Designing a minibinder against a YCII-related protein

The target is a bacterial YCII-related domain-containing protein, and the sequence used here may be just one domain of it. The site of interest combines a helical stretch with neighbouring strands and a loop.

Target sequence: MQYLLLCCFDEERWANLPESRRDEIMRQYGAWKQEITQSGQYRAGAKLQPTSSATTIRARHGKPTLTDGPFAETKEQLGGYHLIECQDLDEALAVARRIPTLDAGGVIEVRPLDPTM

Starting binder, 66 residues long: GREEFERELKKLEKDFLKELRENNFSEEEIELAKRKMKEFEEEYESGKEVNIIQFGFYLQLYFLGN

In silico complex, binder last:
Amino acid sequence: MQYLLLCCFDEERWANLPESRRDEIMRQYGAWKQEITQSGQYRAGAKLQPTSSATTIRARHGKPTLTDGPFAETKEQLGGYHLIECQDLDEALAVARRIPTLDAGGVIEVRPLDPTM
Amino acid sequence: GREEFERELKKLEKDFLKELRENNFSEEEIELAKRKMKEFEEEYESGKEVNIIQFGFYLQLYFLGN
């Protein structure tokens, strides 16, 4: 069963971390990536550009409108994603809780894919 | 062993720097990548346990977002 890991972080908090701390987290992330690749669980993923590069499209009065920025105005914003293959949610949660951004205030939403699509 | 580490690191360096150039990274960014590879080699030489495969993933994440 496939799960989407939505990796979120407060962009200001990330930018304000010492460079050595960000580098340490990225080193640990490389180790995580190796583990899930070797286990055969990894399918896809990417780091996203900051929300300053986002464009939001909405329909208003039957017409599409564009606004700069993300649609969600939350403290933590989507910064990347991973698509993984796991047997069940417990396994997906075990994979997700090893992502090192959690130790620095990141949050991760784990969402199963709809198999009927 | 040391000979295997040096061979694998040299190959990683060659392949990764080629990828950066193909993606039009600046000479400053290429020099940063070289510096990180040198720091990694220094960790090995200090006797610290290191993993070249994990380091390869780190480079991909750091520079290419992969």

Every effect described here comes from how a structure prediction model rates the interface, so both the structures and the outcomes are computed rather than measured. Each step applies one or more mutations to the best design so far, called the template, and is compared with it. The first template is the starting binder, which the model cannot place on the target with confidence.

1. What happens when Asn66Arg puts a long, positively charged side chain at the binder's last position, in a loop? Result: Predicted binding is about the same, and the template stays. Neither version has a reliable placement, so there is no contact to credit to the new charge.

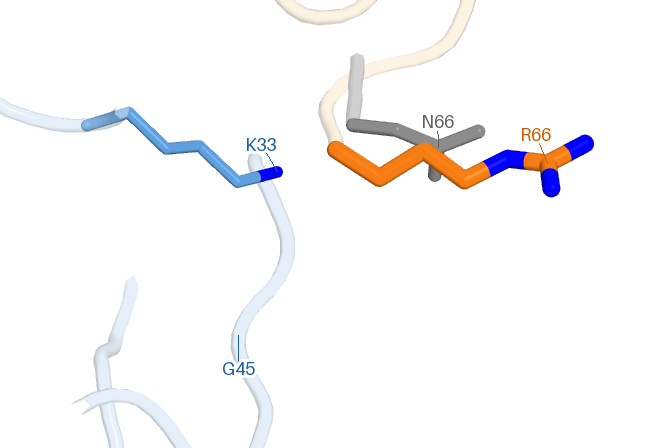
Asn66Arg is shown with target Lys33 and Gly45, with the old side chain in gray, the new one in orange and target residues in blue. Here and below, any dashes link polar atoms that lie close in one sampled model; the description keeps to bonds found in a majority of the models.

2. How does the binder respond to Phe40Trp in its second helix, together with Ile53Pro, Phe57Ile and Tyr58Phe in its third? Result: The predicted effect is negative, and the set is dropped. The binder's position remains uncertain. Proline can disturb a helix, and the other mutations enlarge a ring, remove a ring and delete a hydroxyl, but no single one can be blamed.

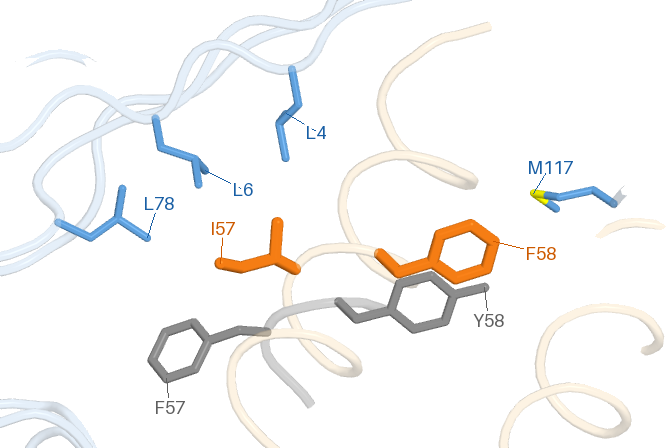
Tyr58Phe and Phe57Ile are shown with target Leu4, Leu6, Leu78 and Met117, the old binder laid onto the new pose.

3. What about Gln54Leu, which trades a polar amide in the third helix for a hydrocarbon side chain? Result: The variant is predicted to bind more weakly, so Gln54 stays. Leucine cannot make the side-chain hydrogen bonds that glutamine can. That may matter, although without a dependable pose the contacts cannot tell us.

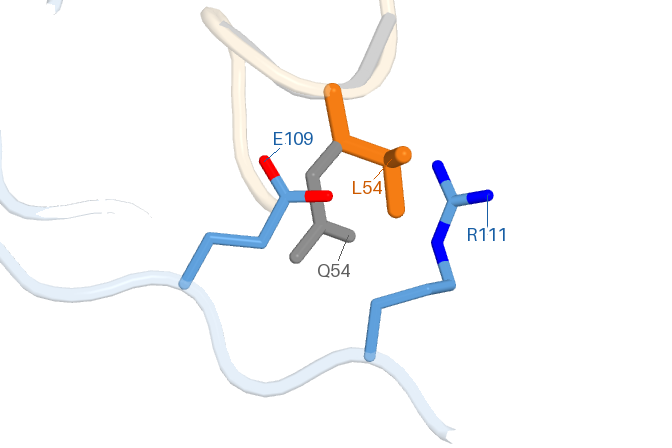
Gln54Leu is shown with target Glu109 and Arg111, the old binder laid onto the new pose.

4. Suppose Glu43Asp in the second helix comes with Phe57Asn, Tyr58Val and Tyr62Phe in the third: what follows? Result: This is a predicted loss, and none of the mutations is kept. Again the model finds no convincing placement. The set shortens an acid, removes aromatic rings at positions 57 and 58 and strips a hydroxyl at 62, and these effects cannot be separated.

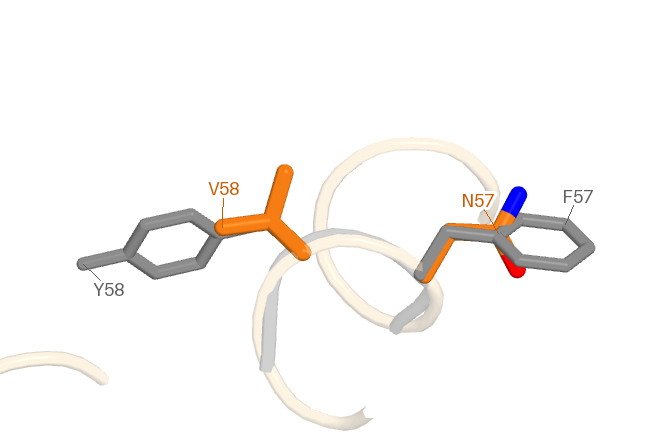
Tyr58Val and Phe57Asn are shown with the old binder laid onto the new pose, and no target residue is near enough to draw.

5. Does it matter if Asn66Gln lengthens the binder's final side chain while keeping its amide? Result: The predicted effect is essentially neutral, and the template is unchanged. The chemistry is nearly the same, and the extra reach leaves the pose as uncertain as before.

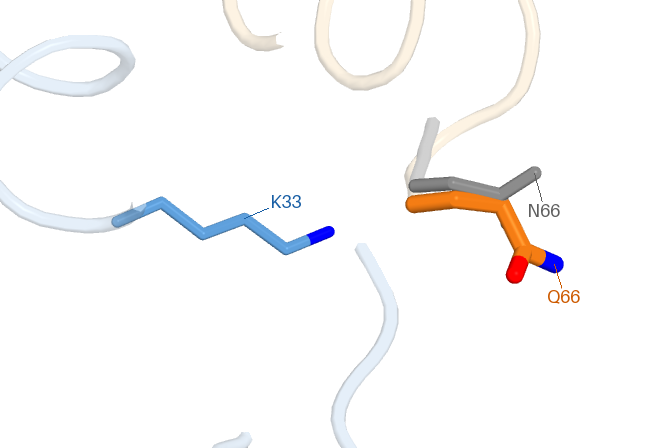
Asn66Gln is shown with target Lys33.

6. What does Phe57His do, putting a smaller, more polar ring in the third helix? Result: The binder is less likely to bind, by the model, and Phe57 is retained. Neither pose is trustworthy, but this mutation stands alone, so it suggests that position 57 prefers the larger, more hydrophobic ring.

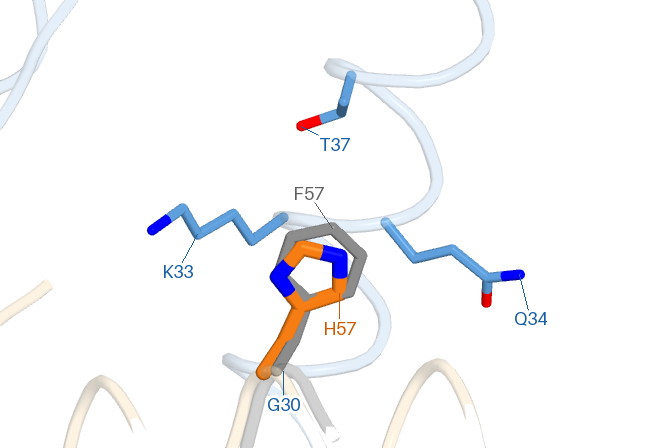
Phe57His is shown with target Gly30, Lys33, Gln34 and Thr37.

7. Next door, how does Tyr58Thr fare, keeping a hydroxyl on a short, branched side chain? Result: The modelled interface deteriorates, so the mutation is discarded. There are no reliable contacts to compare. A hydroxyl alone is apparently no substitute for tyrosine, perhaps because threonine lacks its reach and flat surface and is less comfortable in a helix.

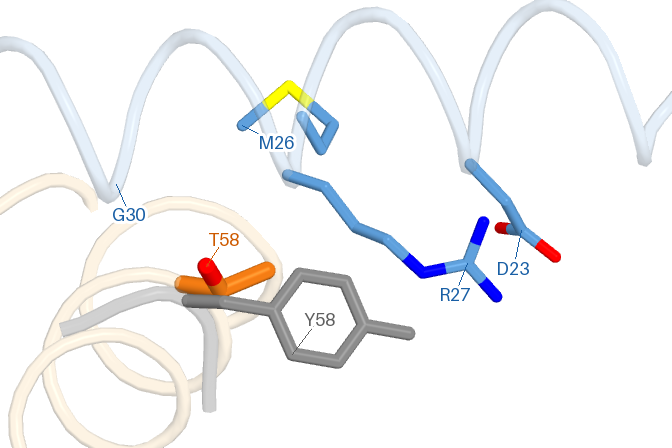
Tyr58Thr is shown with target Asp23, Met26, Arg27 and Gly30.

8. What comes of Asn66Lys, which ends the binder with a flexible amine? Result: There is no appreciable predicted change, and the template stays. The binder still lacks a settled position. Arginine, glutamine and lysine have all behaved like asparagine here, so this side chain seems to matter little in the starting design.

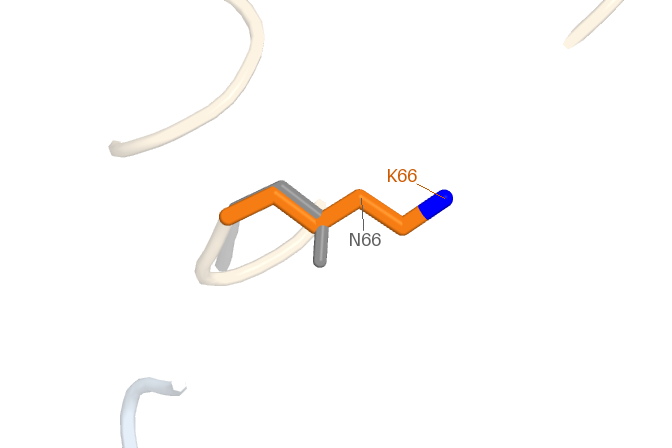
Asn66Lys is shown with no target residue close enough to draw.

9. How about Tyr58His, which offers both a ring and hydrogen-bonding atoms in the third helix? Result: Weaker binding is predicted, and Tyr58 remains. The placement is still too doubtful to explain why. Since threonine also falls short, a reasonable inference is that tyrosine's size matters as well as its polarity.

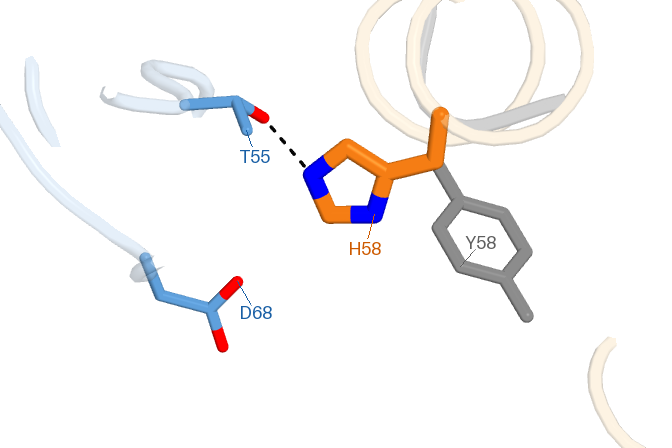
Tyr58His is shown with target Thr55 and Asp68, the old binder laid onto the new pose.

10. What is the effect of Tyr62Ala, which cuts a side chain late in the third helix down to a methyl group? Result: The predicted effect is negative, and the template is kept. Alanine suits helices, so the lost side chain is a likelier cause than a damaged helix, though no firm pose is available to confirm this.

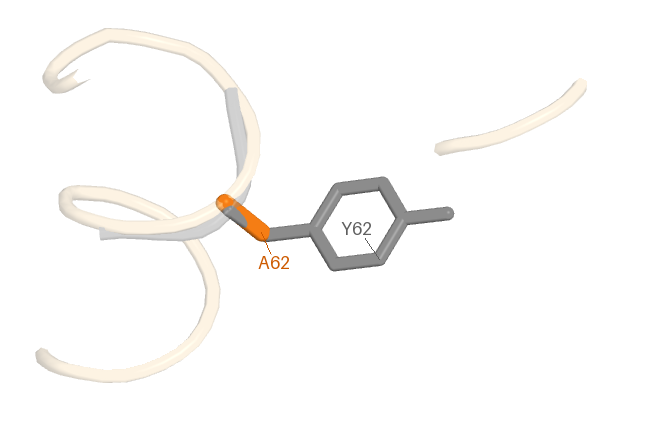
Tyr62Ala is shown with the old binder laid onto the new pose, and no target residue lies within drawing range.

11. And Leu61Trp, which places a fused aromatic ring system in the third helix? Result: The binder is predicted to bind far more tightly, and this variant becomes the template. For the first time the model places it with confidence. Trp61 rests against target Tyr29, Lys33, Ala46, Lys47 and His82, bridging the helical and strand parts of the site. Its broad indole suits aromatic neighbours and the hydrocarbon stems of lysines, and probably fills a space that leucine cannot.

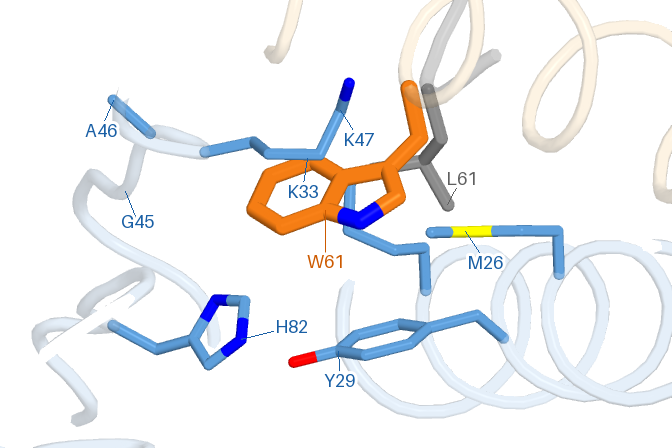
Leu61Trp is shown with target Met26, Tyr29, Lys33, Gly45, Ala46, Lys47 and His82.

12. What happens when Phe55Leu exchanges an aromatic side chain in the third helix for an aliphatic one? Result: There is a large predicted loss, so Phe55 stays. The phenylalanine lies against target Arg27, whereas leucine keeps no consistent contact with the target. Binder Tyr58 also loses its packing against target Asp23. A flat ring is a good partner for arginine, and this one may also help hold the nearby tyrosine in place.

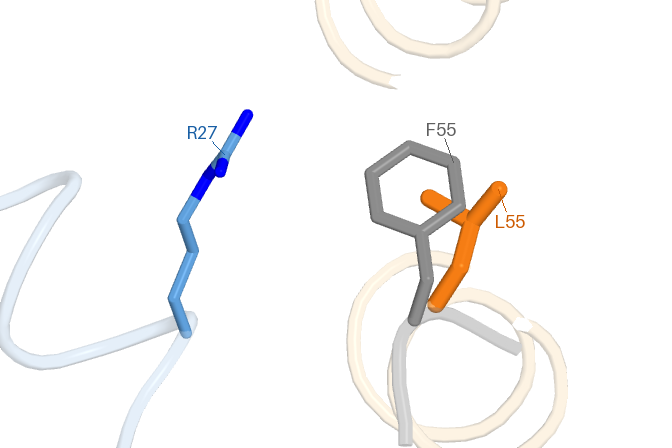
Phe55Leu is shown with target Arg27.

13. How does Ile53Glu play out, swapping a branched hydrophobic residue early in the third helix for an acid? Result: The modelled interface improves greatly, and Glu53 joins Trp61 in the template. Both the old and the new side chain lean on target Gln34, so the contacts do not explain the gain. Glutamate may suit this polar neighbour better, and a negative charge is generally favorable near the start of a helix.

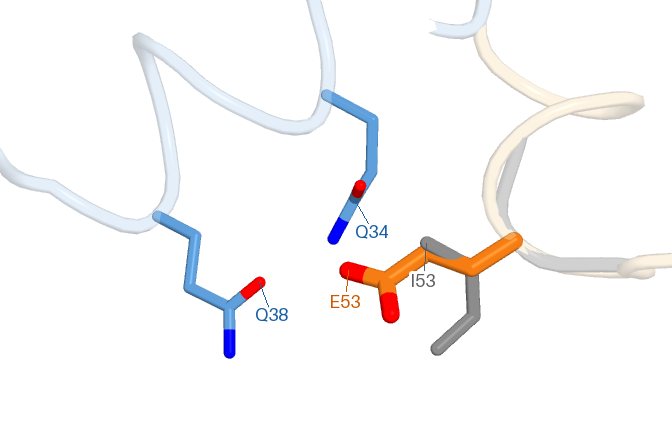
Ile53Glu is shown with target Gln34 and Gln38.

14. What does Phe57Asn do on its own, putting a small amide in the third helix of this template? Result: The variant is much less likely to bind, by the model, and is set aside. Phe57 covers target Gly30, Lys33, Gln34 and Thr37, but with asparagine the binder can no longer be placed reliably. Glycine leaves an open patch on a helix where a ring can lie close. The losses with histidine and asparagine both fit a need for a broad hydrophobic face here.

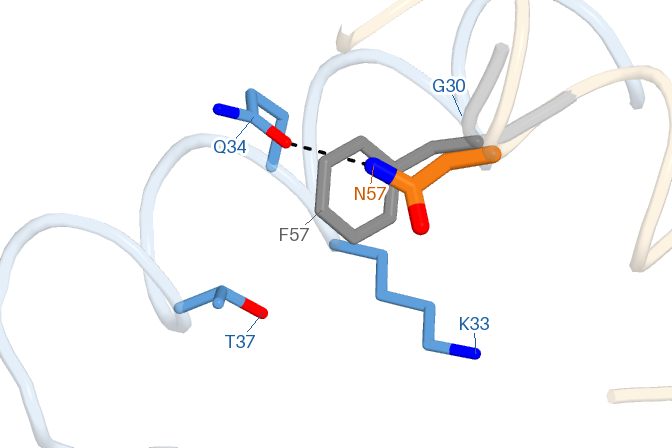
Phe57Asn is shown with target Gly30, Lys33, Gln34 and Thr37.

15. What if Glu53Thr makes that early position in the third helix short and uncharged, but still polar? Result: Binding is predicted to be weaker, so Glu53 is kept. Threonine still touches target Gln34, and binder Asn51 even gains a hydrogen bond to it, but Trp61 loses its packing against target Lys33. The binder may sit a little differently. Threonine and isoleucine both lack a charge and branch close to the backbone, and either feature could explain why they trail glutamate.

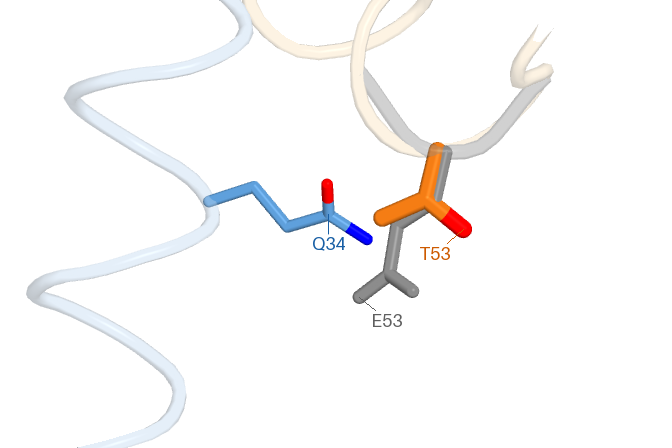
Glu53Thr is shown with target Gln34.

16. What is the combined effect of Leu32Tyr in the second helix, Asn51Asp in the loop after it, Tyr62Lys in the third helix and Asn66Arg at the end? Result: This is a predicted gain, and all four mutations enter the template. Tyr32 hydrogen-bonds to target Glu19 and Asp51 to target Gln34, where the old residues had no lasting contact. Lys62 keeps the backbone hydrogen bond to target Lys47, and adds a salt bridge with target Asp23 and packing against Met26. Arg66 simply preserves a backbone hydrogen bond to target Lys33. Elsewhere, binder Lys36 now forms a salt bridge with Glu19 and lies against Asp23, while binder Glu53 gains a hydrogen bond to Gln34. Better matching of charges and polar groups is a plausible cause, but no single mutation can take the credit.

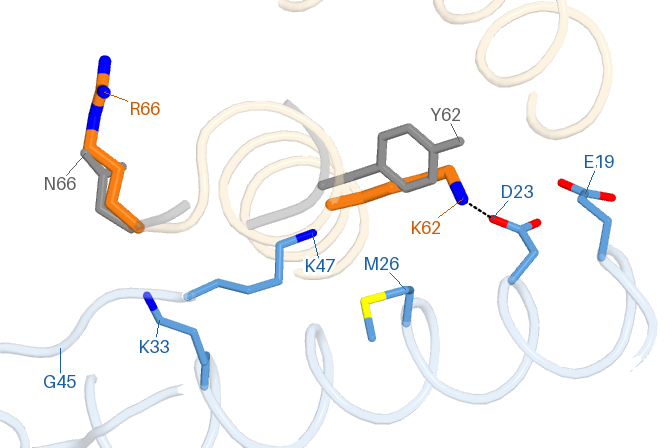
Tyr62Lys and Asn66Arg are shown with target Glu19, Asp23, Met26, Lys33, Gly45 and Lys47.

17. Does the kind of positive group at the binder's end matter, when Arg66Lys exchanges one for another? Result: Predicted binding is about level, and the template keeps Arg66. The backbone hydrogen bond to target Lys33 gives way to glancing contact with Lys33 and Gly45. That bond seems to contribute little, in keeping with the earlier tolerance at this position.

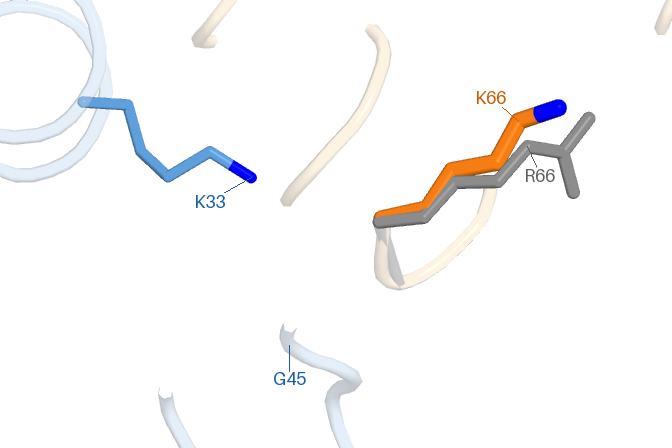
Arg66Lys is shown with target Lys33 and Gly45.

18. What follows from Tyr58Leu, which leaves this third-helix position hydrophobic but without ring or hydroxyl? Result: The predicted effect is strongly negative, and Tyr58 is retained. Tyrosine hydrogen-bonds to target Asp23 and packs against Asp23, Met26 and Arg27, whereas the leucine variant has no dependable pose. Taken with threonine and histidine, this suggests that the position needs a large ring with a polar tip that reaches the acid.

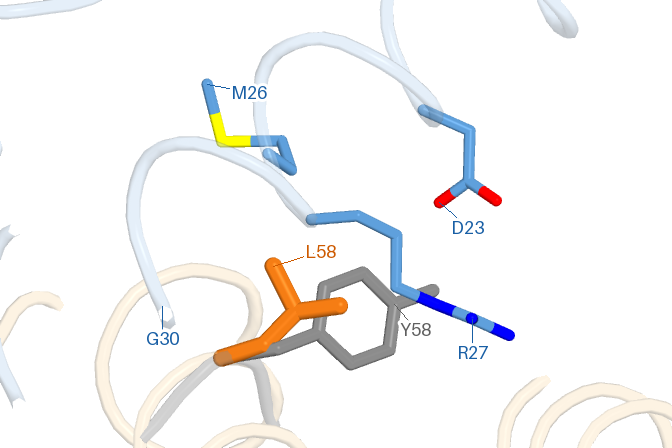
Tyr58Leu is shown with target Asp23, Met26, Arg27 and Gly30, the variant laid onto the earlier design's pose.

The best design overall is the one from step 16, carrying Leu32Tyr, Asn51Asp, Ile53Glu, Leu61Trp, Tyr62Lys and Asn66Arg. It is predicted to bind far more tightly than the starting binder, and its interface is modelled with confidence.

Final sequence: GREEFERELKKLEKDFLKELRENNFSEEEIEYAKRKMKEFEEEYESGKEVDIEQFGFYLQWKFLGR

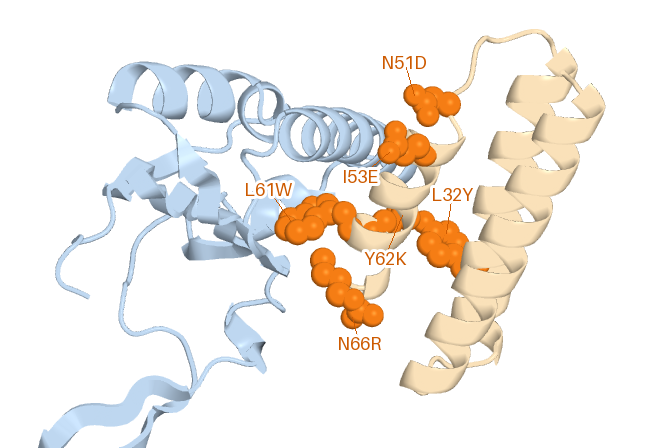
The whole final complex is shown with the target in pale blue, the binder in pale orange and the side chains that differ from the start as orange spheres.

What, then, does this target want? The predictions favor an aromatic core on the binder's third helix. Trp61 sits among target Tyr29, Lys33, Ala46, Lys47 and His82, and Phe57 lies over target Gly30 and its neighbours. Phe55 meets target Arg27, and Tyr58 offers its ring to target Met26 and Arg27 and a hydrogen bond to Asp23.

Around that core, the predictions favor polar partners. On one side, binder Asp51, Glu53 and Gln54 hydrogen-bond to target Gln34, with Glu53 also reaching Gln38. On the other, binder Tyr32, Lys36 and Lys62 engage the target acids Glu19 and Asp23, and binder Glu43 pairs with target Arg27. Of these, only Glu53 and Gln54 are supported by single mutations. The backbone of binder residues 61, 62 and 65 hydrogen-bonds to target Lys47, while the side chain at 66 tolerates every replacement tried. Binder Glu39 sits near the like charge of target Asp23, a possible weakness that remains untested.

By these predictions, the things to avoid are smaller or non-aromatic side chains at binder positions 55, 57, 58 and 61, isoleucine or threonine at 53, leucine at 54 and alanine at 62.